# Mutating a nanobody against an Actinobacillus UPF0033 protein

The target is a UPF0033 domain-containing protein from Actinobacillus.

Target sequence: MMEIRRLDFRGYMCPMPVLMAHRALKQLPPHTQILFRLNKQSDIRDFELLCDEMGLVLKEKRESEDEIQLVIVSLD

Starting nanobody, numbered sequentially rather than by an antibody scheme: QVQLQESGGGLVQAGGSLRLSCAASGNTSILYLIGWYRQAPGKEREFVAAIIGPRLIFYADSVKGRFTISRDNAKNTVYLQMNSLKPEDTAVYYCASGDFDYWGQGTQVTVSS

Predicted structure:
């Protein structure tokens, strides 16, 4: 069963969410995914590049009027 | 024991250039993600630039186009090239690891008009 962790970064300005995401994703166990909650000012392309660099998959992108949600998972 | 050390600060006239260096002693893997921050007297510390791995680079809007961050893996050093300096760039500049566990002591940059 795949474990989902949730991190709320909406209170942080660019680039802090990407830097903090890097730390969290560096320790991502197999079969685990993280949902990041980001403010509307966030640039999803930064997370796409981060995933490519780390060999991870940006599985879902959801944009609402209030926030952006990204789900990132290991390829294992 | 891991420590970060900044160098390269100084006094420079407006429009001038300086290159700051951030070197790691001990475990140099912390240079994979390095951020530069600055703090002027009476102000809160603010983000300047960051580099993650070989390709991911960020700049604050106030320095974009004037500052360039880079890493030299052979020298285990992260650089901040500061061009077209302005008096408002005057601050103590710090480098820090991405998890903020390790910070340098800071290097003073003073830009005179």
């Amino acid at each position: 069963m795949m474990e989902i962790r949730r991190l709320d970064f909406r209170g942080y300005m660019c680039p802090m969410p990407v830097l903090m995401a890097h730390r969290a994703l560096k320790q991502l166990p197999p079969h685990t995914q993280i949902l990041f909650r980001l403010n509307k000012q966030s640039d999803i392309r930064d997370f796409e590049l981060l995933c490519d660099e780390m060999g991870l998959v940006l599985k879902e992108k959801r944009e609402s009027e209030d926030e952006i949600q990204l789900v990132i998972v290991s390829l294992d | 024991q891991v420590q970060l050390q900044e160098s390269g600060g100084g006094l420079v006239q407006a429009g001038g250039s300086l290159r700051l260096s951030c070197a790691a002693s001990g475990n140099t893997s912390i240079l994979y993600l390095i951020g530069w921050y600055r703090q002027a007297p009476g102000k809160e510390r603010e983000f300047v630039a960051a580099i993650i791995g070989p390709r991911l680079i960020f700049y604050a809007d106030s320095v974009k186009g004037r500052f360039t961050i880079s890493r030299d893996n052979a020298k285990n050093t992260v650089y901040l090239q500061m061009n077209s300096l302005k008096p408002e760039d005057t601050a103590v500049y710090y480098c820090a690891s991405g998890d903020f566990d390790y910070w340098g002591q800071g290097t003073q940059v003073t830009v005179s008009s």

All structures and binding effects here are computed predictions, and nothing has been measured.

## Variant 1: G98N

G98N probably improves binding. The starting nanobody has no reliable pose, whereas this variant settles onto the target with Asn98, in CDR3, grazing target Lys26. So light a contact hardly explains the gain, though replacing a flexible glycine may steady the loop. This becomes the reference, the design that new mutations are built on and compared with.

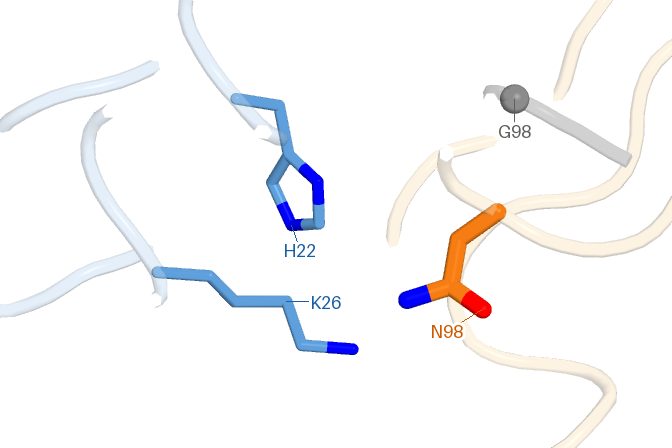
G98N near target His22 and Lys26, with the old residue in gray, the new one in orange and target residues in blue. Only one of the repeated predictions is pictured each time, with dashes for its possible hydrogen bonds; the text goes by what most predictions agree on, which may be fewer bonds.

## Variant 2: G53P

For G53P, the predicted verdict is a large loss. Gly53 in CDR2 only brushes target Glu53, yet with proline there is no convincing pose. Proline restricts the backbone and removes its amide hydrogen, so I suspect a problem with loop shape. Gly53 stays.

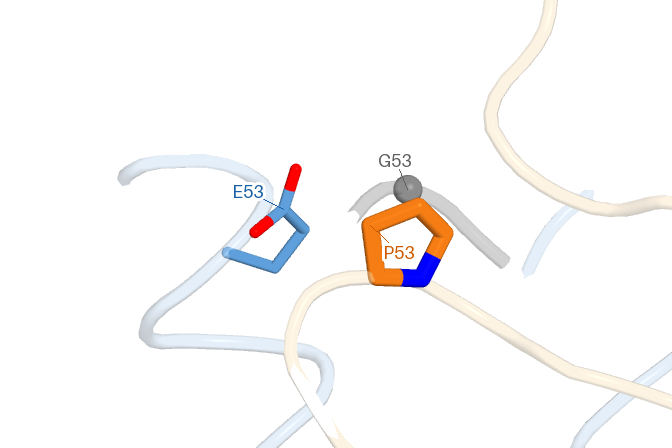
G53P beside target Glu53.

## Variant 3: I52T

The way I read the prediction, I52T is a large loss for binding. Ile52 in CDR2 rests against target Leu19, and the threonine variant cannot be placed reliably. A smaller side chain bearing a hydroxyl is presumably a poor partner for this greasy surface. The mutation is dropped.

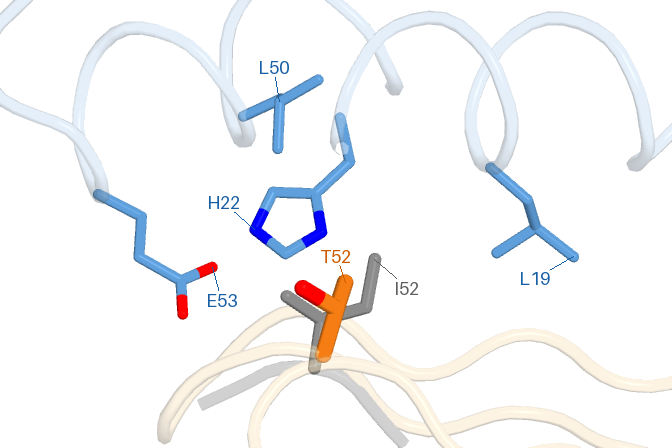
I52T with target Leu19, His22, Leu50 and Glu53.

## Variant 4: P54R and F100D

Against the target, P54R with F100D makes for a better predicted binder. In CDR2, Pro54 packs against target Glu53, which Arg54 only skims. In CDR3, Phe100 grazes target Arg23, while Asp100 grazes target Lys26.

Both new side chains sit near opposite charges, which may help, but neither forms a salt bridge and this variant cannot separate their effects. Both enter the reference.

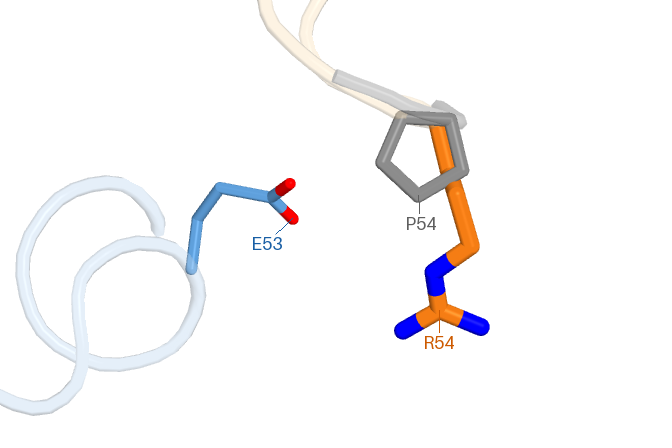
P54R beside target Glu53.

## Variant 5: R54P and D100Y

R54P and D100Y on the binder leave predicted binding about level with the reference. Pro54, like Arg54, just reaches target Glu53, and Tyr100 turns the aspartate's faint contact with target Lys26 into a hydrogen bond.

Arginine at 54 thus looks dispensable, and position 100 may simply prefer a side chain with a polar group to phenylalanine. The reference keeps Arg54 and Asp100.

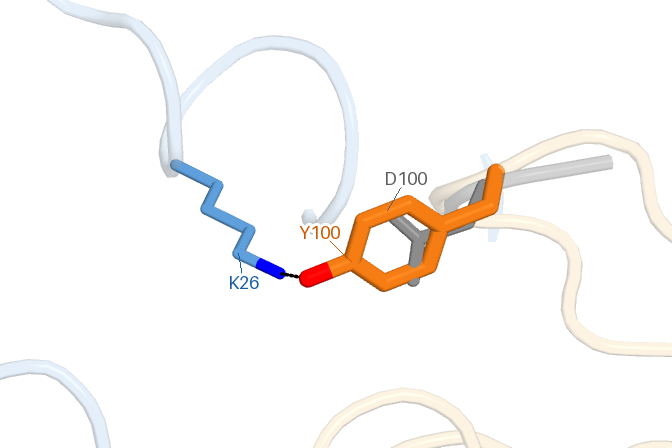
D100Y beside target Lys26.

## Variant 6: L33R

L33R probably impairs binding severely. Leu33 in CDR1 lies against target Leu19 and His22, and arginine leaves no dependable pose. It likely forces a long, charged side chain into a spot suited to nonpolar packing, near the target's own positive Arg23. Leu33 is retained.

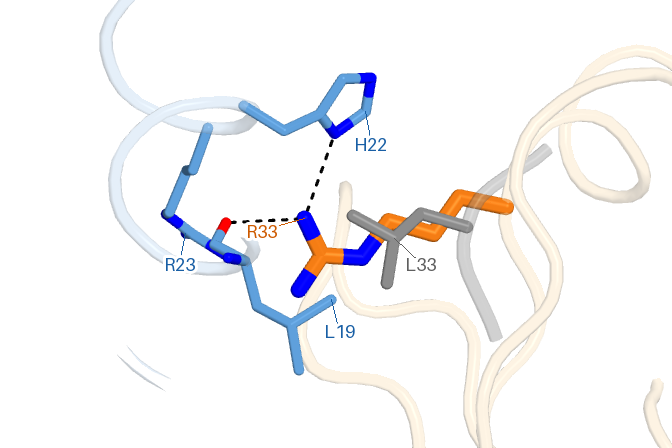
L33R with target Leu19, His22 and Arg23.

## Variant 7: L56F

The computed verdict on L56F is a loss. Leu56 in CDR2 sits against target Leu49 and Leu50, and phenylalanine keeps both while adding target Asp46. The contacts alone don't explain the drop, though a flat, rigid ring may fit this helix less well than leucine. The reference is unchanged.

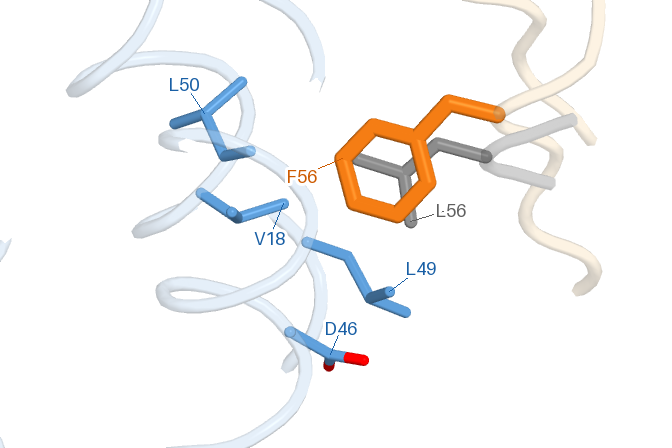
L56F with target Val18, Asp46, Leu49 and Leu50.

## Variant 8: R54T

As I see it, R54T is a non-event for predicted binding. Threonine touches target Glu53 as lightly as arginine does, and the binder's neighboring Arg55 gains a salt bridge to that glutamate. Either the neighbor compensates or the side chain at 54 contributes little. Arg54 stays.

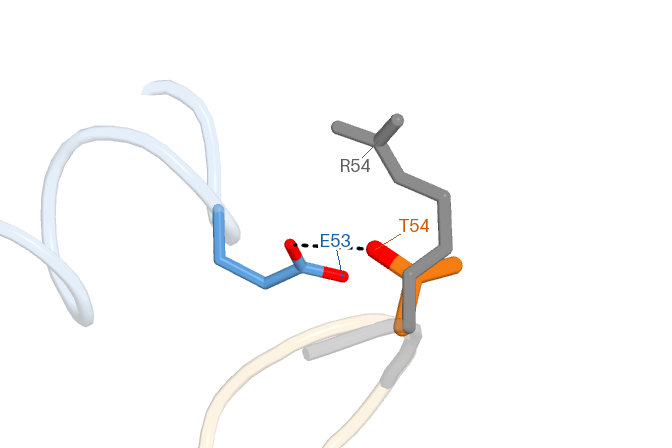
R54T beside target Glu53.

## Variant 9: D99E and D101T

Against the target, D99E with D101T is expected to make a worse binder. Asp99 in CDR3 hydrogen-bonds to target His22, holds target Arg23 through packing and backbone hydrogen bonds, and forms a salt bridge with target Lys26. Glu99 merely brushes target Met16. Thr101 loses Asp101's light touch on Arg23 and finds no steady partner.

The pose also shifts. Binder Tyr32 loses its hydrogen bond to target Glu53 and binder Ala50 its packing on target Leu19, while binder Leu56 and Phe58 pick up target Asp46 and Cys14, respectively. Either mutation could contribute, and neither is kept.

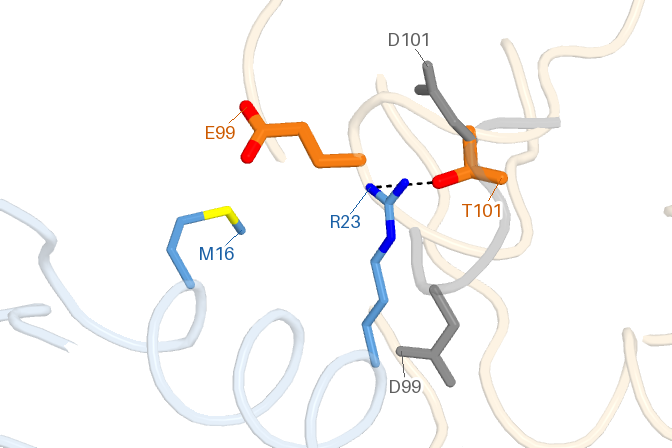
D99E and D101T with target Met16 and Arg23, the old binder overlaid on the new pose.

## Variant 10: D101L

With D101L on the binder, predicted binding is down from the reference. Leucine packs against target Arg23, which Asp101 only grazes. My inference is that a negative charge near this basic stretch of helix is worth more than extra nonpolar contact. Asp101 remains.

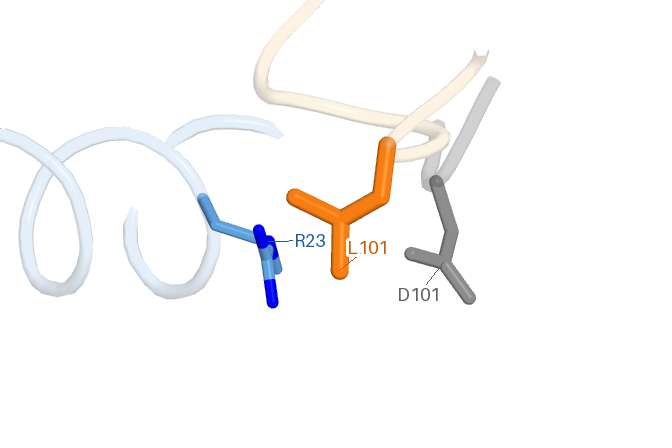
D101L beside target Arg23.

## Variant 11: R54E and L56R

R54E with L56R probably impairs binding badly. In the reference, Arg54 skims target Glu53 and Leu56 covers target Leu49 and Leu50, but the variant has no trustworthy pose. Glu54 could repel the target glutamate, and Arg56 would put a charge against two leucines. The blame can't be divided, and both are discarded.

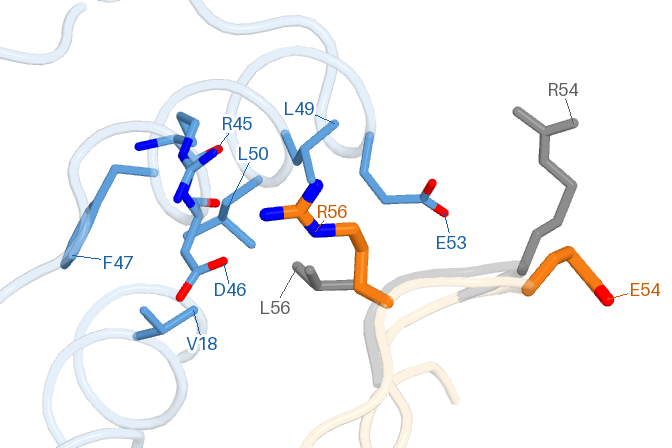
L56R and R54E laid onto the earlier pose, with target Val18, Arg45, Asp46, Phe47, Leu49, Leu50 and Glu53.

## Variant 12: I52Y

For I52Y, the modelled verdict is a large loss. Ile52's packing against target Leu19 gives way to a complex with no settled arrangement. Tyrosine and threonine differ greatly in size but share a hydroxyl, so this site may dislike burying a polar group. The mutation is not carried forward.

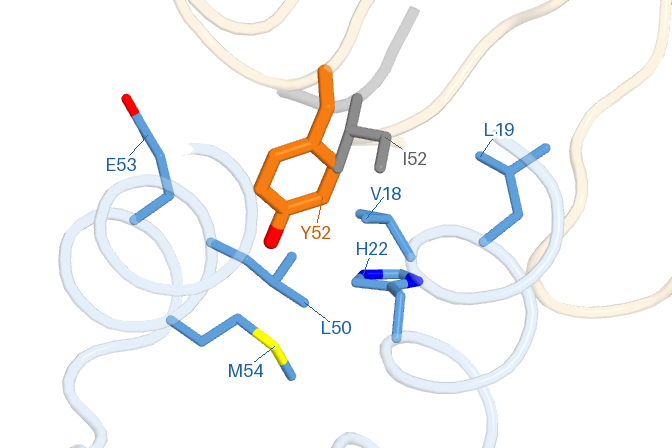
I52Y with target Val18, Leu19, His22, Leu50, Glu53 and Met54.

## Variant 13: D99E

To my eye, D99E alone is a predicted loss for binding. Asp99's network with target His22, Arg23 and Lys26 again disappears, leaving Glu99 in glancing contact with target Met16 and Arg23. Binder Leu56 gains packing on target Asp46.

The charge is unchanged, so the extra methylene likely puts the carboxylate out of register with its partners. Asp99 is kept.

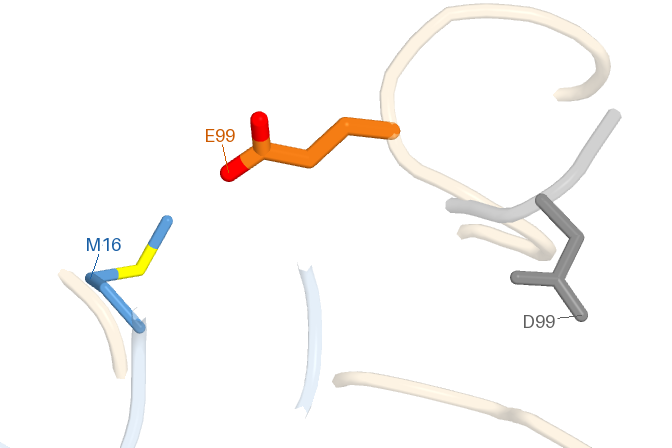
D99E near target Met16, with the old binder overlaid on the new pose.

## Variant 14: L31D and F58L

Against the target, L31D with F58L is predicted to make a better binder. In CDR1, Leu31 has no lasting target contact, while Asp31 lies near target Glu53, a normally unfavorable pairing of like charges. In CDR2, Leu58 keeps Phe58's packing on target Pro15, Val18 and Asp46 and adds Leu19.

Binder Arg54 and Arg55 gain backbone hydrogen bonds to target Glu53, and Arg55 also forms a salt bridge with it. Binder Tyr32 gives up its packing on target His22 and its hydrogen bond to Glu53, and binder Ala50 eases off Leu19. A better fit for Leu58 is plausible, but neither mutation is tested alone. Both join the reference.

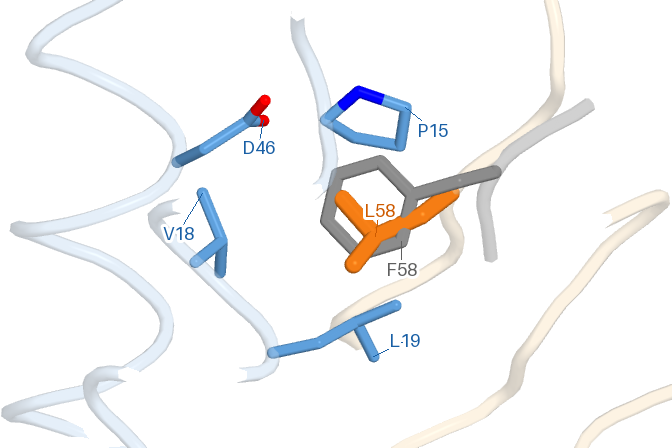
F58L with target Pro15, Val18, Leu19 and Asp46.

## Variant 15: I52F

I52F on the binder takes predicted binding above the reference. Ile52 by now contacts target His22 and Leu50, and phenylalanine extends that packing to Glu53 and Met54.

Binder Asn98 trades its hydrogen bond to target Lys26 for bonds to His22 and the Leu19 backbone, plus one from its own backbone to Arg23. Binder Arg55 loses its salt bridge to Glu53, and binder Asp99 its hydrogen bond to His22.

A ring evidently can fit, which points to the hydroxyl as tyrosine's problem, although that variant was built on an earlier reference. Phe52 is carried forward.

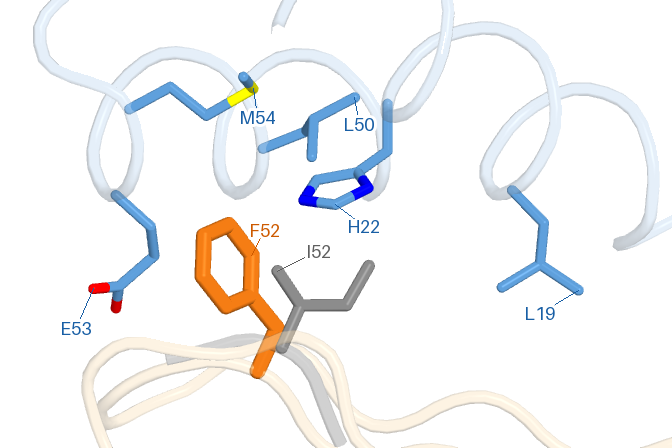
I52F with target Leu19, His22, Leu50, Glu53 and Met54.

## Variant 16: G53N

G53N probably impairs binding. Asn53, like glycine, only skims target Glu53. Binder Arg54 gains a salt bridge to target Asp52, and binder Leu56 a backbone hydrogen bond to Glu53, so the contacts don't account for the loss. As with proline, the loop may prefer glycine's backbone freedom. Gly53 stays.

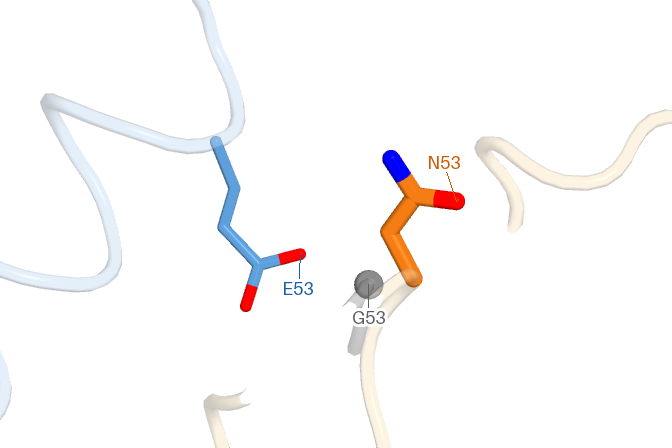
G53N beside target Glu53.

## Variant 17: A50K

The predicted verdict on A50K is a large loss. Ala50 in CDR2 lightly touches target Leu19, and with lysine no credible pose emerges. There is probably little room for a long, charged side chain beside that leucine. Ala50 is retained.

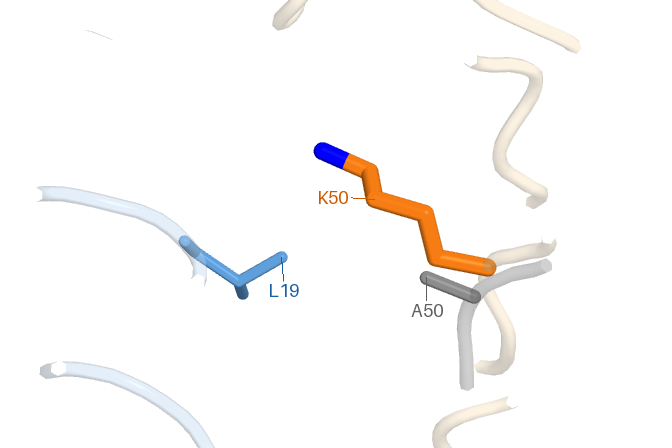
A50K beside target Leu19.

## Variant 18: L58P and D100S

The way I see it, L58P with D100S is a large predicted loss. Of Leu58's target partners, Pro15, Val18, Leu19 and Asp46, proline keeps only Pro15. Ser100 grazes target Arg23 just as Asp100 now does, and binder Asn98 loses its backbone hydrogen bond to that arginine. The lost packing is the more visible damage, but removing the charge at 100 may also matter. Neither mutation is kept.

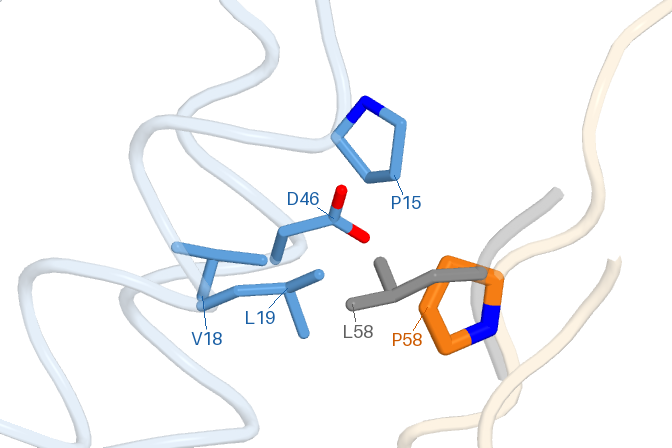
L58P with target Pro15, Val18, Leu19 and Asp46.

## The resulting design

The best design overall is variant 15, which carries L31D, I52F, P54R, F58L, G98N and F100D. It is predicted to bind far better than the start, with a confidently modelled interface.

Final sequence: QVQLQESGGGLVQAGGSLRLSCAASGNTSIDYLIGWYRQAPGKEREFVAAIFGRRLILYADSVKGRFTISRDNAKNTVYLQMNSLKPEDTAVYYCASNDDDYWGQGTQVTVSS

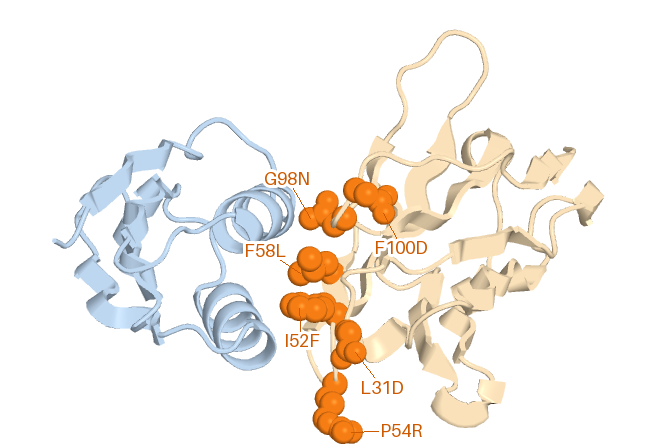
The whole final complex, with the target in pale blue, the binder in pale orange and side chains that differ from the start as orange spheres.

## What this target wants from a binder

The predictions favor a nonpolar core spanning two target helices. Binder Leu33, Leu58 and framework Phe47 gather around target Leu19, Phe52 reaches from target His22 to Leu50 and Met54, and Leu56 covers target Asp46, Leu49 and Leu50. Shape matters at each site: phenylalanine is preferred at binder position 52, but leucine at 56. Alongside them, position 50 does best with its small alanine and 53 with glycine.

Around that core, they favor matched polar groups. Binder Asn98 hydrogen-bonds along target Leu19, His22 and Arg23, while binder Asp99 and Asp101 form salt bridges with target Lys26 and Arg23, respectively. On the acidic side, binder Arg55 pairs with target Asp52, and binder residues 54 and 55 make backbone hydrogen bonds to target Glu53. Binder positions 54 and 100 tolerate some variety.

On the binder, the predictions argue against long, charged side chains at 33, 50 and probably 56, hydroxyls at 52, and proline at 53 and probably 58. They also disfavor lengthening Asp99 or trading Asp101's charge for nonpolar packing.